User: My target is the ubiquinol-cytochrome C chaperone from Rhodospirillaceae, possibly just one domain of it. How does the starting nanobody sit on it?

Target: MPLPFFQRRRRYEDAAHALYGLLVAKARDGAFYERLGVPDTLDGRYDMIIIHVALLLRRLSLVSPGAPTDRKSPGARLAQEVFDLMFKDMDRNLREMGVSDYKLGKEIKKMARAFYGRAMAYEAGLRDGSLETSLRETVYRTVEADPAQVAGLAAYMRREALSLSKISEDRLFAGGLAFGPVVSADPDPAVAPAFASPPKEA

Starting nanobody: EVQLVESGGGLVQAGGSLRLSCVASGITGNLDFMAWYRQPPGNERDWVATIMLGLTLYADSVKGRFTVSRDNAKNTLYLQMNSLEPEDTATYYCWDPERDIWGQGTLVTVSS

Modelled complex:
């Protein structure tokens, strides 16, 4: 007993929830903060979510178009659901921090502008090799990050962009994806202290 | 100098349609990231729709009724608005996030 209309709408919603959950879980990987020096602040945590959403949206932009009569491709439909979840998550987090209803709309608009600016900068950086500069100006804007840490995050993003391009459309629409390890140069920080902690101020 | 100029607004009865245009002058590349916002009378600007990397994204209030598209040869962003409701009455703006510039807006009035 299929409900094609209802089941298709639920399919995109279910896939988006699964994909968003996976990317948020990865964005919370402590190695970003402890080993790559991403500021462990609200802004830094949002920057990691934005990075992973941007990588996913880039992948969804490559999804095959639907029927010629459809106004919106399957990739765009899934992207809309993921995008909506990101903003609902931002709204909820701001409310939990006590941001008043009077200020909430302004804060959401600021975060949306930051998202678009970052998504554009990361896309350009992935195309022309300038990703480290973009990351220094966004993620690391309030700290003096070790150049090796900036390069590490850039390498992570390049690797994951490639990895996402190889994930099948069927897997994406089933809500499946996986991100690799955050840092490949130092596989065990307890055993191989390639970088001092805290980084660089010494 | 980059400038954004919206046009196509006007008075329309509920259930009607309008097509807004946003012409971007002074841009030599593609319109990869552009957005539509609207400002209802006496209210703040609200996001309406975005085109990003070929993806089109919409606010809940306009899904299924509005379609954003672009013509890079003309440096023009479009907003096709169907099944218009009085709540869609607003000044509509296009926005270039790379340069953080806005157009001057085009007024859409939807009457019952």
């Amino acid at each position: 007993m299929p409900l094609p209309f209802f089941q298709r709408r639920r399919r995109y919603e279910d896939a988006a929830h699964a994909l968003y959950g996976l990317l948020v879980a990865k964005a919370r990987d402590g190695a970003f903060y402890e080993r790559l020096g991403v500021p462990d602040t609200l802004d830094g945590r949002y920057d990691m979510i934005i990075i992973h959403v941007a990588l996913l949206l880039r992948r969804l932009s490559l999804v095959s178009p639907g029927a010629p009569t459809d106004r919106k491709s399957p990739g765009a439909r899934l992207a809309q659901e993921v995008f909506d979840l990101m903003f609902k998550d931002m709204d909820r987090n701001l409310r939990e921090m006590g941001v008043s209803d009077y200020k909430l709309g302004k804060e959401i608009k600021k975060m949306a502008r930051a998202f678009y600016g970052r998504a554009m900068a990361y896309e350009a950086g992935l195309r022309d090799g300038s990703l480290e500069t973009s990351l220094r100006e966004t993620v690391y804007r309030t700290v003096e990050a070790d150049p090796a840490q900036v390069a590490g995050l850039a390498a992570y993003m390049r690797r994951e962009a490639l990895s996402l391009s190889k994930i099948s459309e069927d897997r994406l629409f089933a809500g499946g994806l996986a991100f690799g390890p955050v840092v490949s140069a130092d596989p065990d920080p307890a055993v191989a202290p390639a970088f001092a902690s805290p980084p660089k101020e010494a | 100098e980059v400038q954004l100029v919206e046009s196509g607004g006007g008075l329309v009865q509920a259930g009607g349609s309008l097509r807004l245009s946003c012409v971007a002058s002074g841009i030599t590349g593609n319109l990869d990231f552009m957005a539509w916002y609207r400002q209802p009378p006496g209210n703040e600007r609200d996001w309406v729709a975005t085109i990003m990397l070929g993806l089109t994204l919409y606010a809940d209030s306009v899904k299924g009724r509005f379609t954003v598209s672009r013509d890079n040869a003309k440096n023009t962003l479009y907003l096709q608005m169907n099944s218009l409701e009085p709540e869609d009455t607003a000044t509509y703006y296009c926005w270039d996030p790379e340069r953080d510039i806005w157009g001057q807006g085009t007024l859409v009035t939807v009457s019952s």

Advisor: It lies across a mostly helical surface. The binder's Thr50, Met52, Trp95 and Pro97 surround target Tyr116, while its Trp47 and Leu57 cover target Phe83. Salt bridges link binder Asp32, Glu44 and Lys63 to target Arg127, Lys109 and Asp84, respectively. Numbering is sequential along each chain, not by an antibody scheme. All structures and binding effects here are computed, not measured.

User: Trial 1 makes L55K and W95Q. Leu55 in CDR2 touches target Leu57, Ser61 and Ala76, and Trp95 in CDR3 touches target Arg113 and Tyr116. What happens?

Advisor: The variant is far inferior to the start by the score, and no reliable pose emerges. A charge in a largely nonpolar patch and the loss of a broad ring could both contribute.

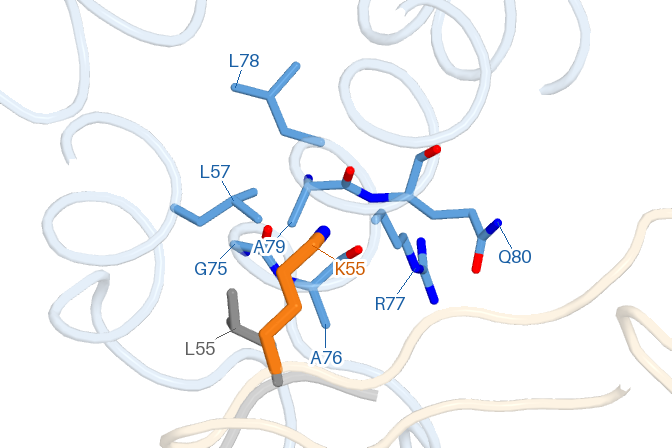
L55K laid onto the earlier pose, with the old side chain gray, the new one orange and target residues, including Leu57 and Ala76, blue. Only one of the repeated predictions is pictured each time, with dashes for its possible hydrogen bonds; the text counts only contacts that most of the models share.

User: Trial 2 makes F33W and L53F. Phe33 in CDR1 rests on target Ala119 and Met120, and Leu53 in CDR2 on target Glu123.

Advisor: The pair is predicted to be very helpful, giving the best design so far. Trp33 keeps the old contacts and adds target Tyr116 and Glu123. Phe53 adds target Ala54, Leu57, Arg58 and Ala119. The larger rings probably fill space left open before, though their shares cannot be separated.

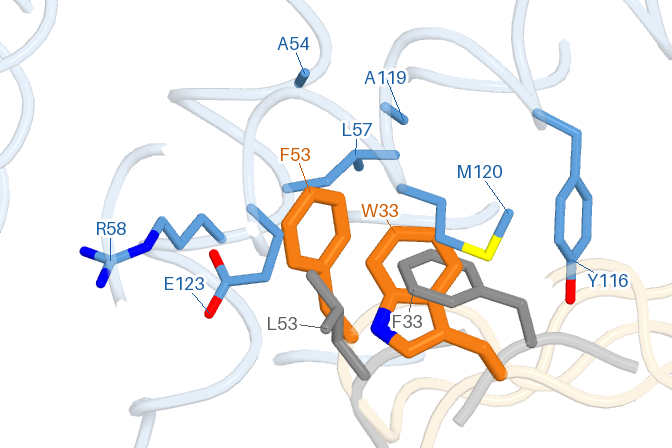
L53F and F33W among target Ala54, Leu57, Arg58, Tyr116 and Glu123.

User: Building on that, trial 3 makes F53G, L57A and W95V. Besides Phe53's patch, this involves binder Leu57, on target Ala79, Gln80 and Phe83, and Trp95, now on target Arg113.

Advisor: This is predicted to be very harmful, and the binder cannot be placed with confidence. Shrinking all three side chains likely strips away too much packing surface.

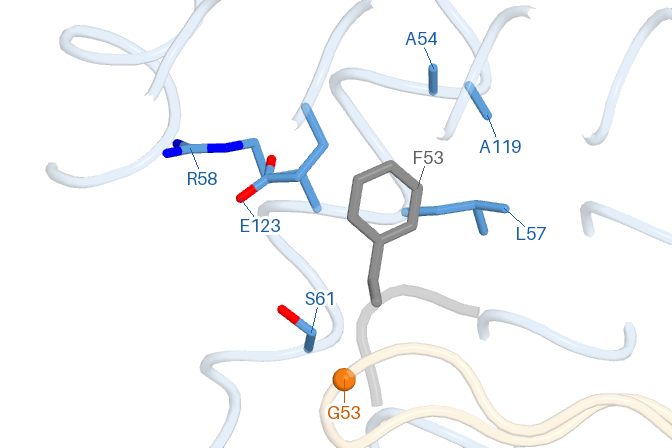
F53G laid onto the earlier pose, near target Ala54, Leu57 and Arg58.

User: Trial 4 combines W33F, F53G and D100N. Both rings meet target Ala119 and Glu123, while Asp100 only grazes target Arg113.

Advisor: By the score it is far inferior to the best design so far, with no dependable pose. Reducing one ring and deleting the other seems a likelier cause than the peripheral D100N.

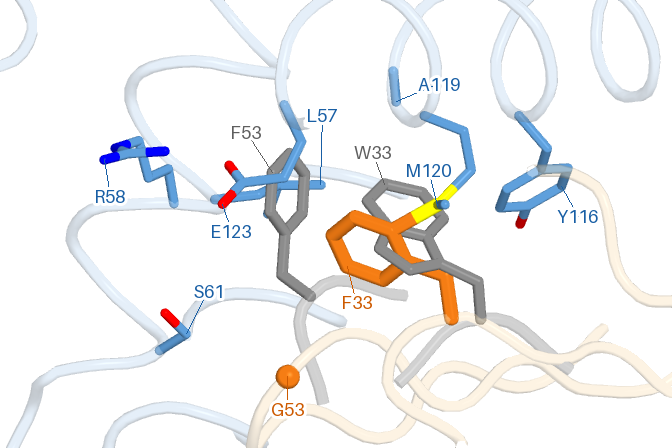
F53G and W33F beside target Leu57, Tyr116, Ala119 and Glu123.

User: Trial 5 makes M52V, L55Y and L57Y. Met52 lies against target Phe115 and Tyr116, Leu55 against target Leu57, Leu60, Ser61 and Ala76, and binder Leu57 against the patch around target Phe83.

Advisor: The set is predicted to be strongly harmful, and no convincing complex forms. Valine may lack methionine's reach, and the tyrosines may crowd their sites or bury unpaired hydroxyls.

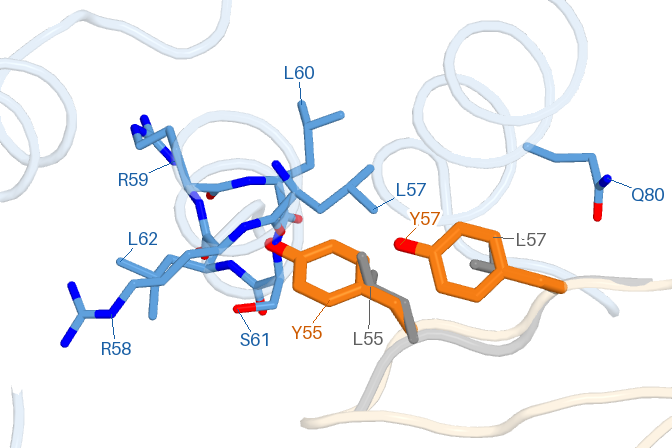
L55Y and L57Y laid onto the earlier pose, near target Leu60, Ser61 and Gln80.

User: Trial 6 changes the same leucines and a neighbor: L55M, L57E and Y58F. Tyr58 leans on target Lys72 and has a backbone hydrogen bond with target Gln80.

Advisor: It is far inferior by the score, and its placement is uncertain. Glutamate is a plausible culprit, since it would bring negative charge beside target Phe83 and Asp84.

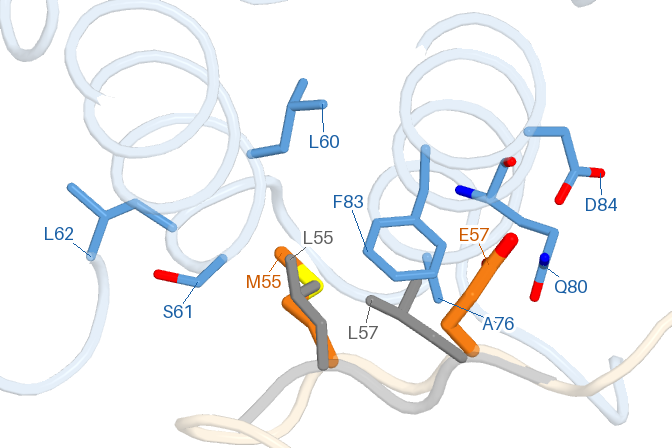
L55M and L57E laid onto the earlier pose, near target Ala76, Phe83 and Asp84.

User: Trial 7 pairs Y58F with E98P, where Glu98 touches target Met120. How does that fare?

Advisor: The pair is predicted to be very harmful. Phe58 keeps the backbone bond but leaves target Lys72, and Pro98 still touches target Met120. Binder Phe53 loses target Ala54 and Ala119, though Met52 picks up the latter. Proline may reshape CDR3 and shift the binder, but these modest changes hardly explain so large a drop.

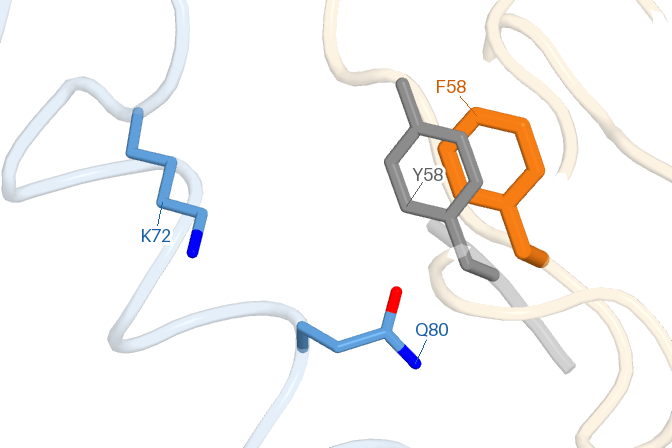
Y58F with target Lys72 and Gln80.

User: Trial 8 makes F53L, L55F and Y58D. Phe53 and Leu55 both contact target Leu57, and Tyr58 contacts target Lys72.

Advisor: The result is inferior by the score. Asp58 forms a salt bridge with target Lys72, and Phe55 trades target Leu60 for Ala79. Leu53 reaches target Ser61 but misses Ala54, Leu57 and Ala119, a loss of nonpolar packing that may outweigh the new charge pair.

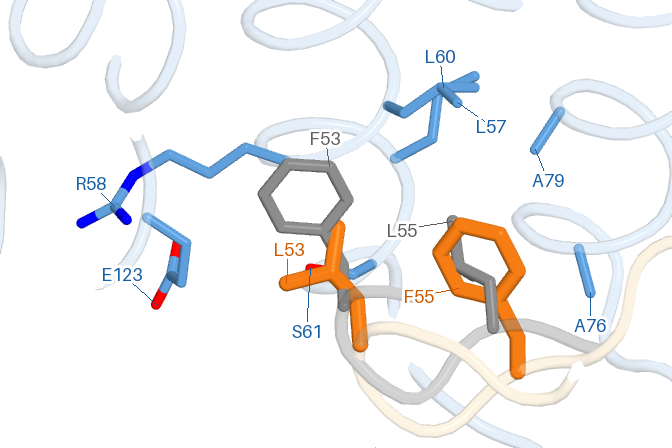
L55F and F53L among target Leu57, Arg58, Ser61 and Ala79.

User: Trial 9 makes W33M, L55I and P97K. Trp33 and Pro97 share target Tyr116 and Met120, while Leu55 sits by target Leu60.

Advisor: These mutations are predicted to be highly harmful, leaving no trustworthy pose. Losing the indole and adding a charge could both spoil the cover over target Tyr116 and Met120.

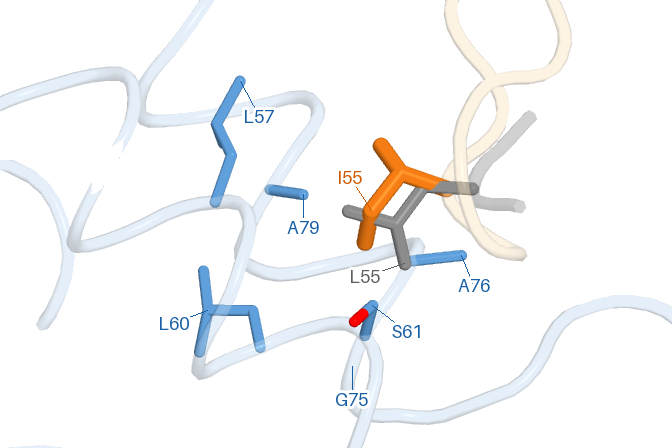
L55I laid onto the earlier pose, near target Leu57, Leu60 and Ala76.

User: Trial 10 makes W33V and M34I. Trp33 spans target Tyr116 to Glu123, and Met34 has a backbone hydrogen bond with that tyrosine.

Advisor: By the score, this is far inferior. Val33 retains only target Met120, Ile34 makes no lasting contact, and binder Phe53 slips off target Ala54 and Leu57. Despite some new packing by binder Met52 and Leu55, valine seems too small to stand in for the indole.

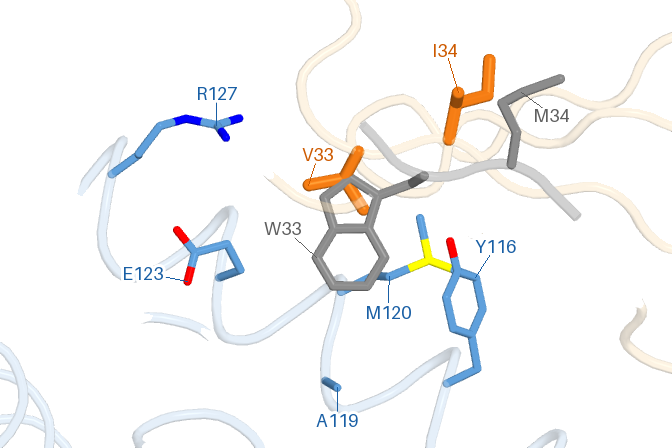
W33V and M34I beside target Tyr116, Ala119, Met120 and Glu123.

User: Trial 11 makes I51G and F53L. Ile51 also bonds to target Tyr116 through its backbone, and Phe53 fills the patch around target Ala54.

Advisor: The combination is predicted to be harmful. Gly51 loses the bond, Leu53 keeps only target Arg58 and Glu123, and binder Pro97 leaves target Tyr116. A looser loop and a missing ring are both plausible causes.

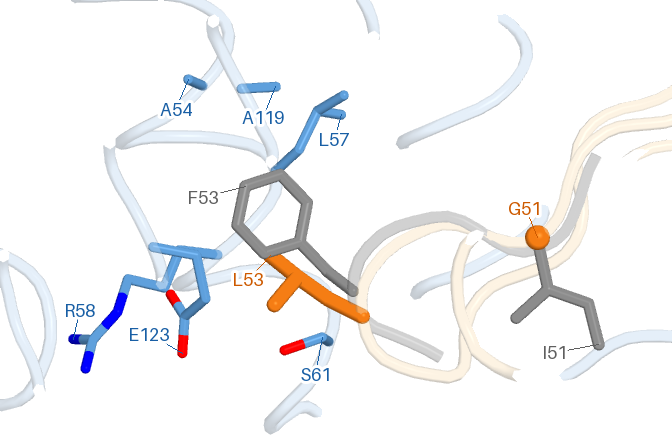
F53L and I51G with target Ala54, Arg58, Ala119 and Glu123.

User: Trial 12 makes T50L, L55W and T56W. Thr50 touches target Tyr116, Leu55 lies between target Leu57 and Ala76, and Thr56 brushes target Lys72, Ala76 and Gln80.

Advisor: It is inferior by the score. Leu50 adds target Phe83, Trp55 exchanges target Leu57 for Gly75 and Ala79, and Trp56 stays marginal. Binder Phe53 loses target Ala54 and Ala119, suggesting that extra bulk nearby nudges it out of place.

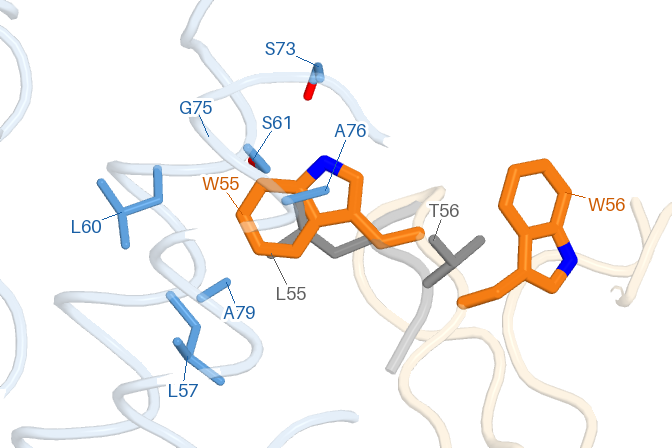
L55W and T56W near target Leu60, Gly75, Ala76 and Ala79.

User: Trial 13 makes W33L, I51L and Y58F. Trp33 and Ile51 engage target Tyr116, and Tyr58 engages target Lys72 and Gln80.

Advisor: The set is predicted to be very harmful, with no settled binding mode. That fits the other replacements of Trp33, although each came with further mutations.

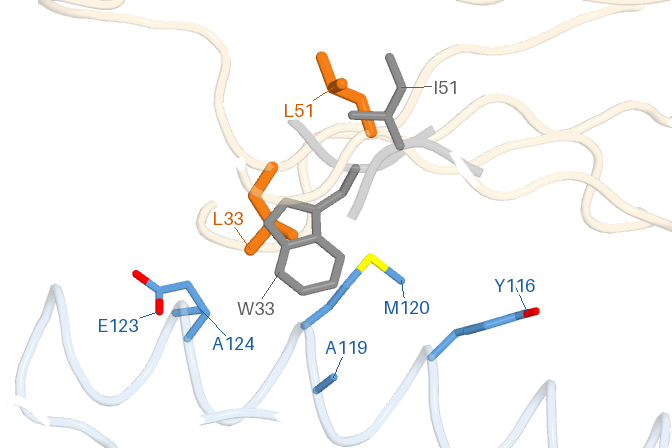
W33L and I51L beside target Tyr116, Met120 and Glu123.

User: Trial 14 makes F53L, L55E and Y58Q, at residues touching target Ala54, Leu60 and Lys72, respectively.

Advisor: This variant is far inferior by the score and cannot be reliably positioned. Trial 8 also carried F53L and suffered less, which points to Glu55 or Gln58. Burying a carboxylate beside the target's leucines would probably be costly.

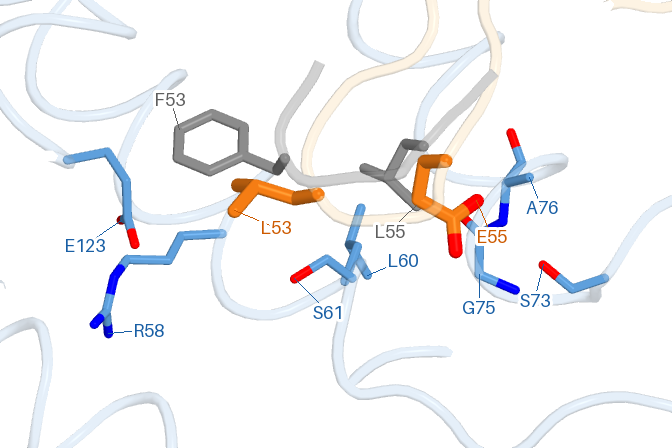
F53L and L55E laid onto the earlier pose, near target Arg58, Leu60 and Ala76.

User: Trial 15, still on the trial 2 design, makes T50M, I51N and E98D. Thr50 and Ile51 contact target Tyr116, and Glu98 contacts target Met120.

Advisor: Together they are predicted to be helpful, and this becomes the best design so far. Those contacts persist, and Met50 adds target Ala112. Target Tyr116 gains a backbone hydrogen bond with binder Trp33 and packing from binder Ala35, while binder Asp46 meets target Lys109. A snugger fit around the tyrosine may outweigh Leu55 leaving target Leu57 and Tyr58 leaving target Lys72.

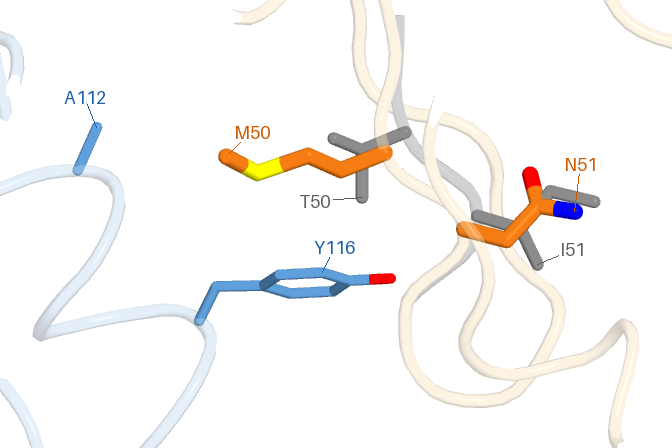
T50M and I51N with target Ala112 and Tyr116.

User: Trial 16 makes M50T, N51I and L57M. That reverts two residues contacting target Tyr116 and changes the leucine on target Ala79, Gln80 and Phe83.

Advisor: By the score it is far inferior to the best design so far. Thr50 hydrogen-bonds to target Tyr116, but the backbone bonds from binder positions 33, 34 and 51 disappear. Met57 keeps target Phe83 and exchanges Ala79 and Gln80 for target Leu57. Disruption at either site could be responsible.

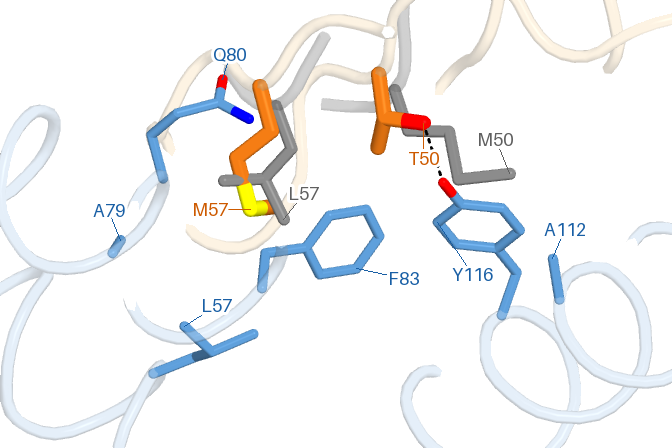
L57M and M50T among target Leu57, Gln80, Phe83 and Tyr116.

User: Trial 17 makes L57I, Y58W and P97V. Binder Leu57 covers target Ala79, Gln80 and Phe83, Tyr58 bonds to target Gln80, and Pro97 touches target Tyr116 and Met120.

Advisor: The variant is superior by the score, so all three mutations carry forward. Each new residue keeps the same partners, while binder Met50 moves from target Ala112 to Phe83. A subtly better fit is possible, but the contacts do not clearly explain the gain.

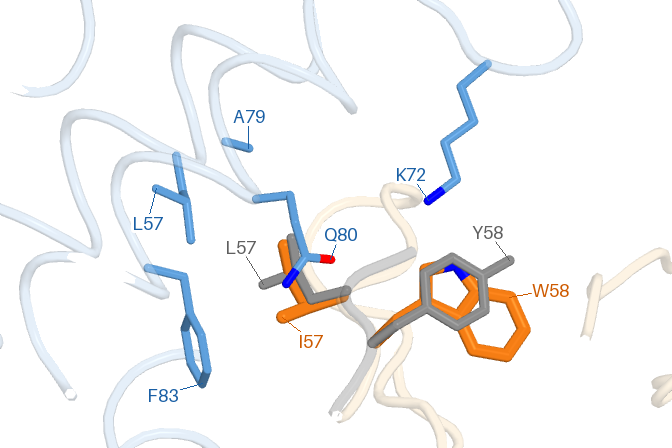
L57I and Y58W near target Lys72, Ala79, Gln80 and Phe83.

User: Trial 18 makes F53A, L55I and V97D. Phe53 bridges target Ala54 and Ala119, Leu55 touches target Leu60, Ser61 and Ala76, and Val97 rests on target Tyr116 and Met120.

Advisor: This is predicted to be severely harmful, and no credible pose results. Removing the ring and placing a charge against a hydrophobic surface probably both hurt.

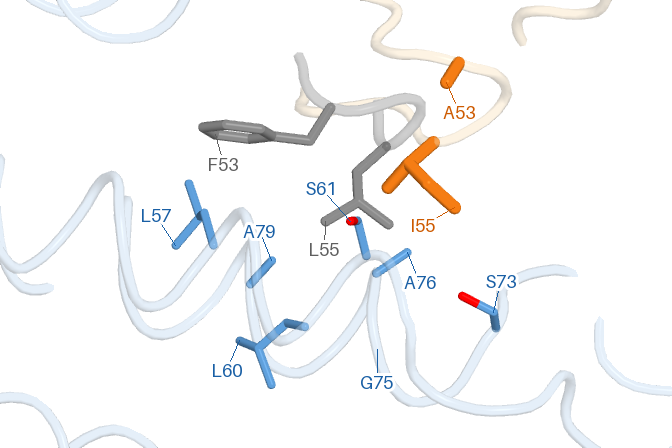
L55I and F53A laid onto the earlier pose, near target Leu57, Leu60 and Ala76.

User: Which design is best overall?

Advisor: The trial 17 design, carrying F33W, T50M, I51N, L53F, L57I, Y58W, P97V and E98D. It is far superior to the start by the score, and its interface is confidently predicted.

Final nanobody: EVQLVESGGGLVQAGGSLRLSCVASGITGNLDWMAWYRQPPGNERDWVAMNMFGLTIWADSVKGRFTVSRDNAKNTLYLQMNSLEPEDTATYYCWDVDRDIWGQGTLVTVSS

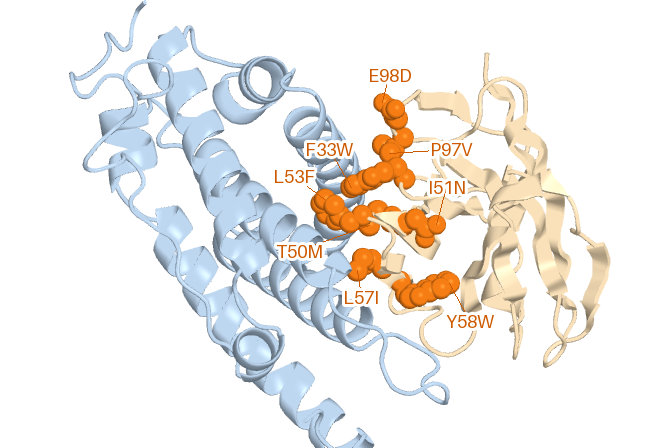
The final complex, with the target pale blue, the binder pale orange and side chains that differ from the start as orange spheres.

User: What does this target want from a binder?

Advisor: The predictions favor close, largely nonpolar cover over its helices, centered on target Tyr116. Binder Trp33, Ala35, Met50, Met52, Trp95 and Val97 enclose that ring, with backbone hydrogen bonds from positions 33, 34 and 51. Large aromatics are preferred at binder positions 33 and 53: tryptophan along target Tyr116 to Glu123, and phenylalanine reaching across to target Ala54, Leu57 and Arg58.

Elsewhere on the binder, they favor leucine at 55, leucine or isoleucine at 57 beside target Phe83, and tyrosine or tryptophan at 58, with its backbone bond to target Gln80. They disfavor shrinking 33, 53 or 95, adding bulk at 55, and putting charge at 55, 57 or 97. Because every trial changes several residues, these preferences are inferred from combinations.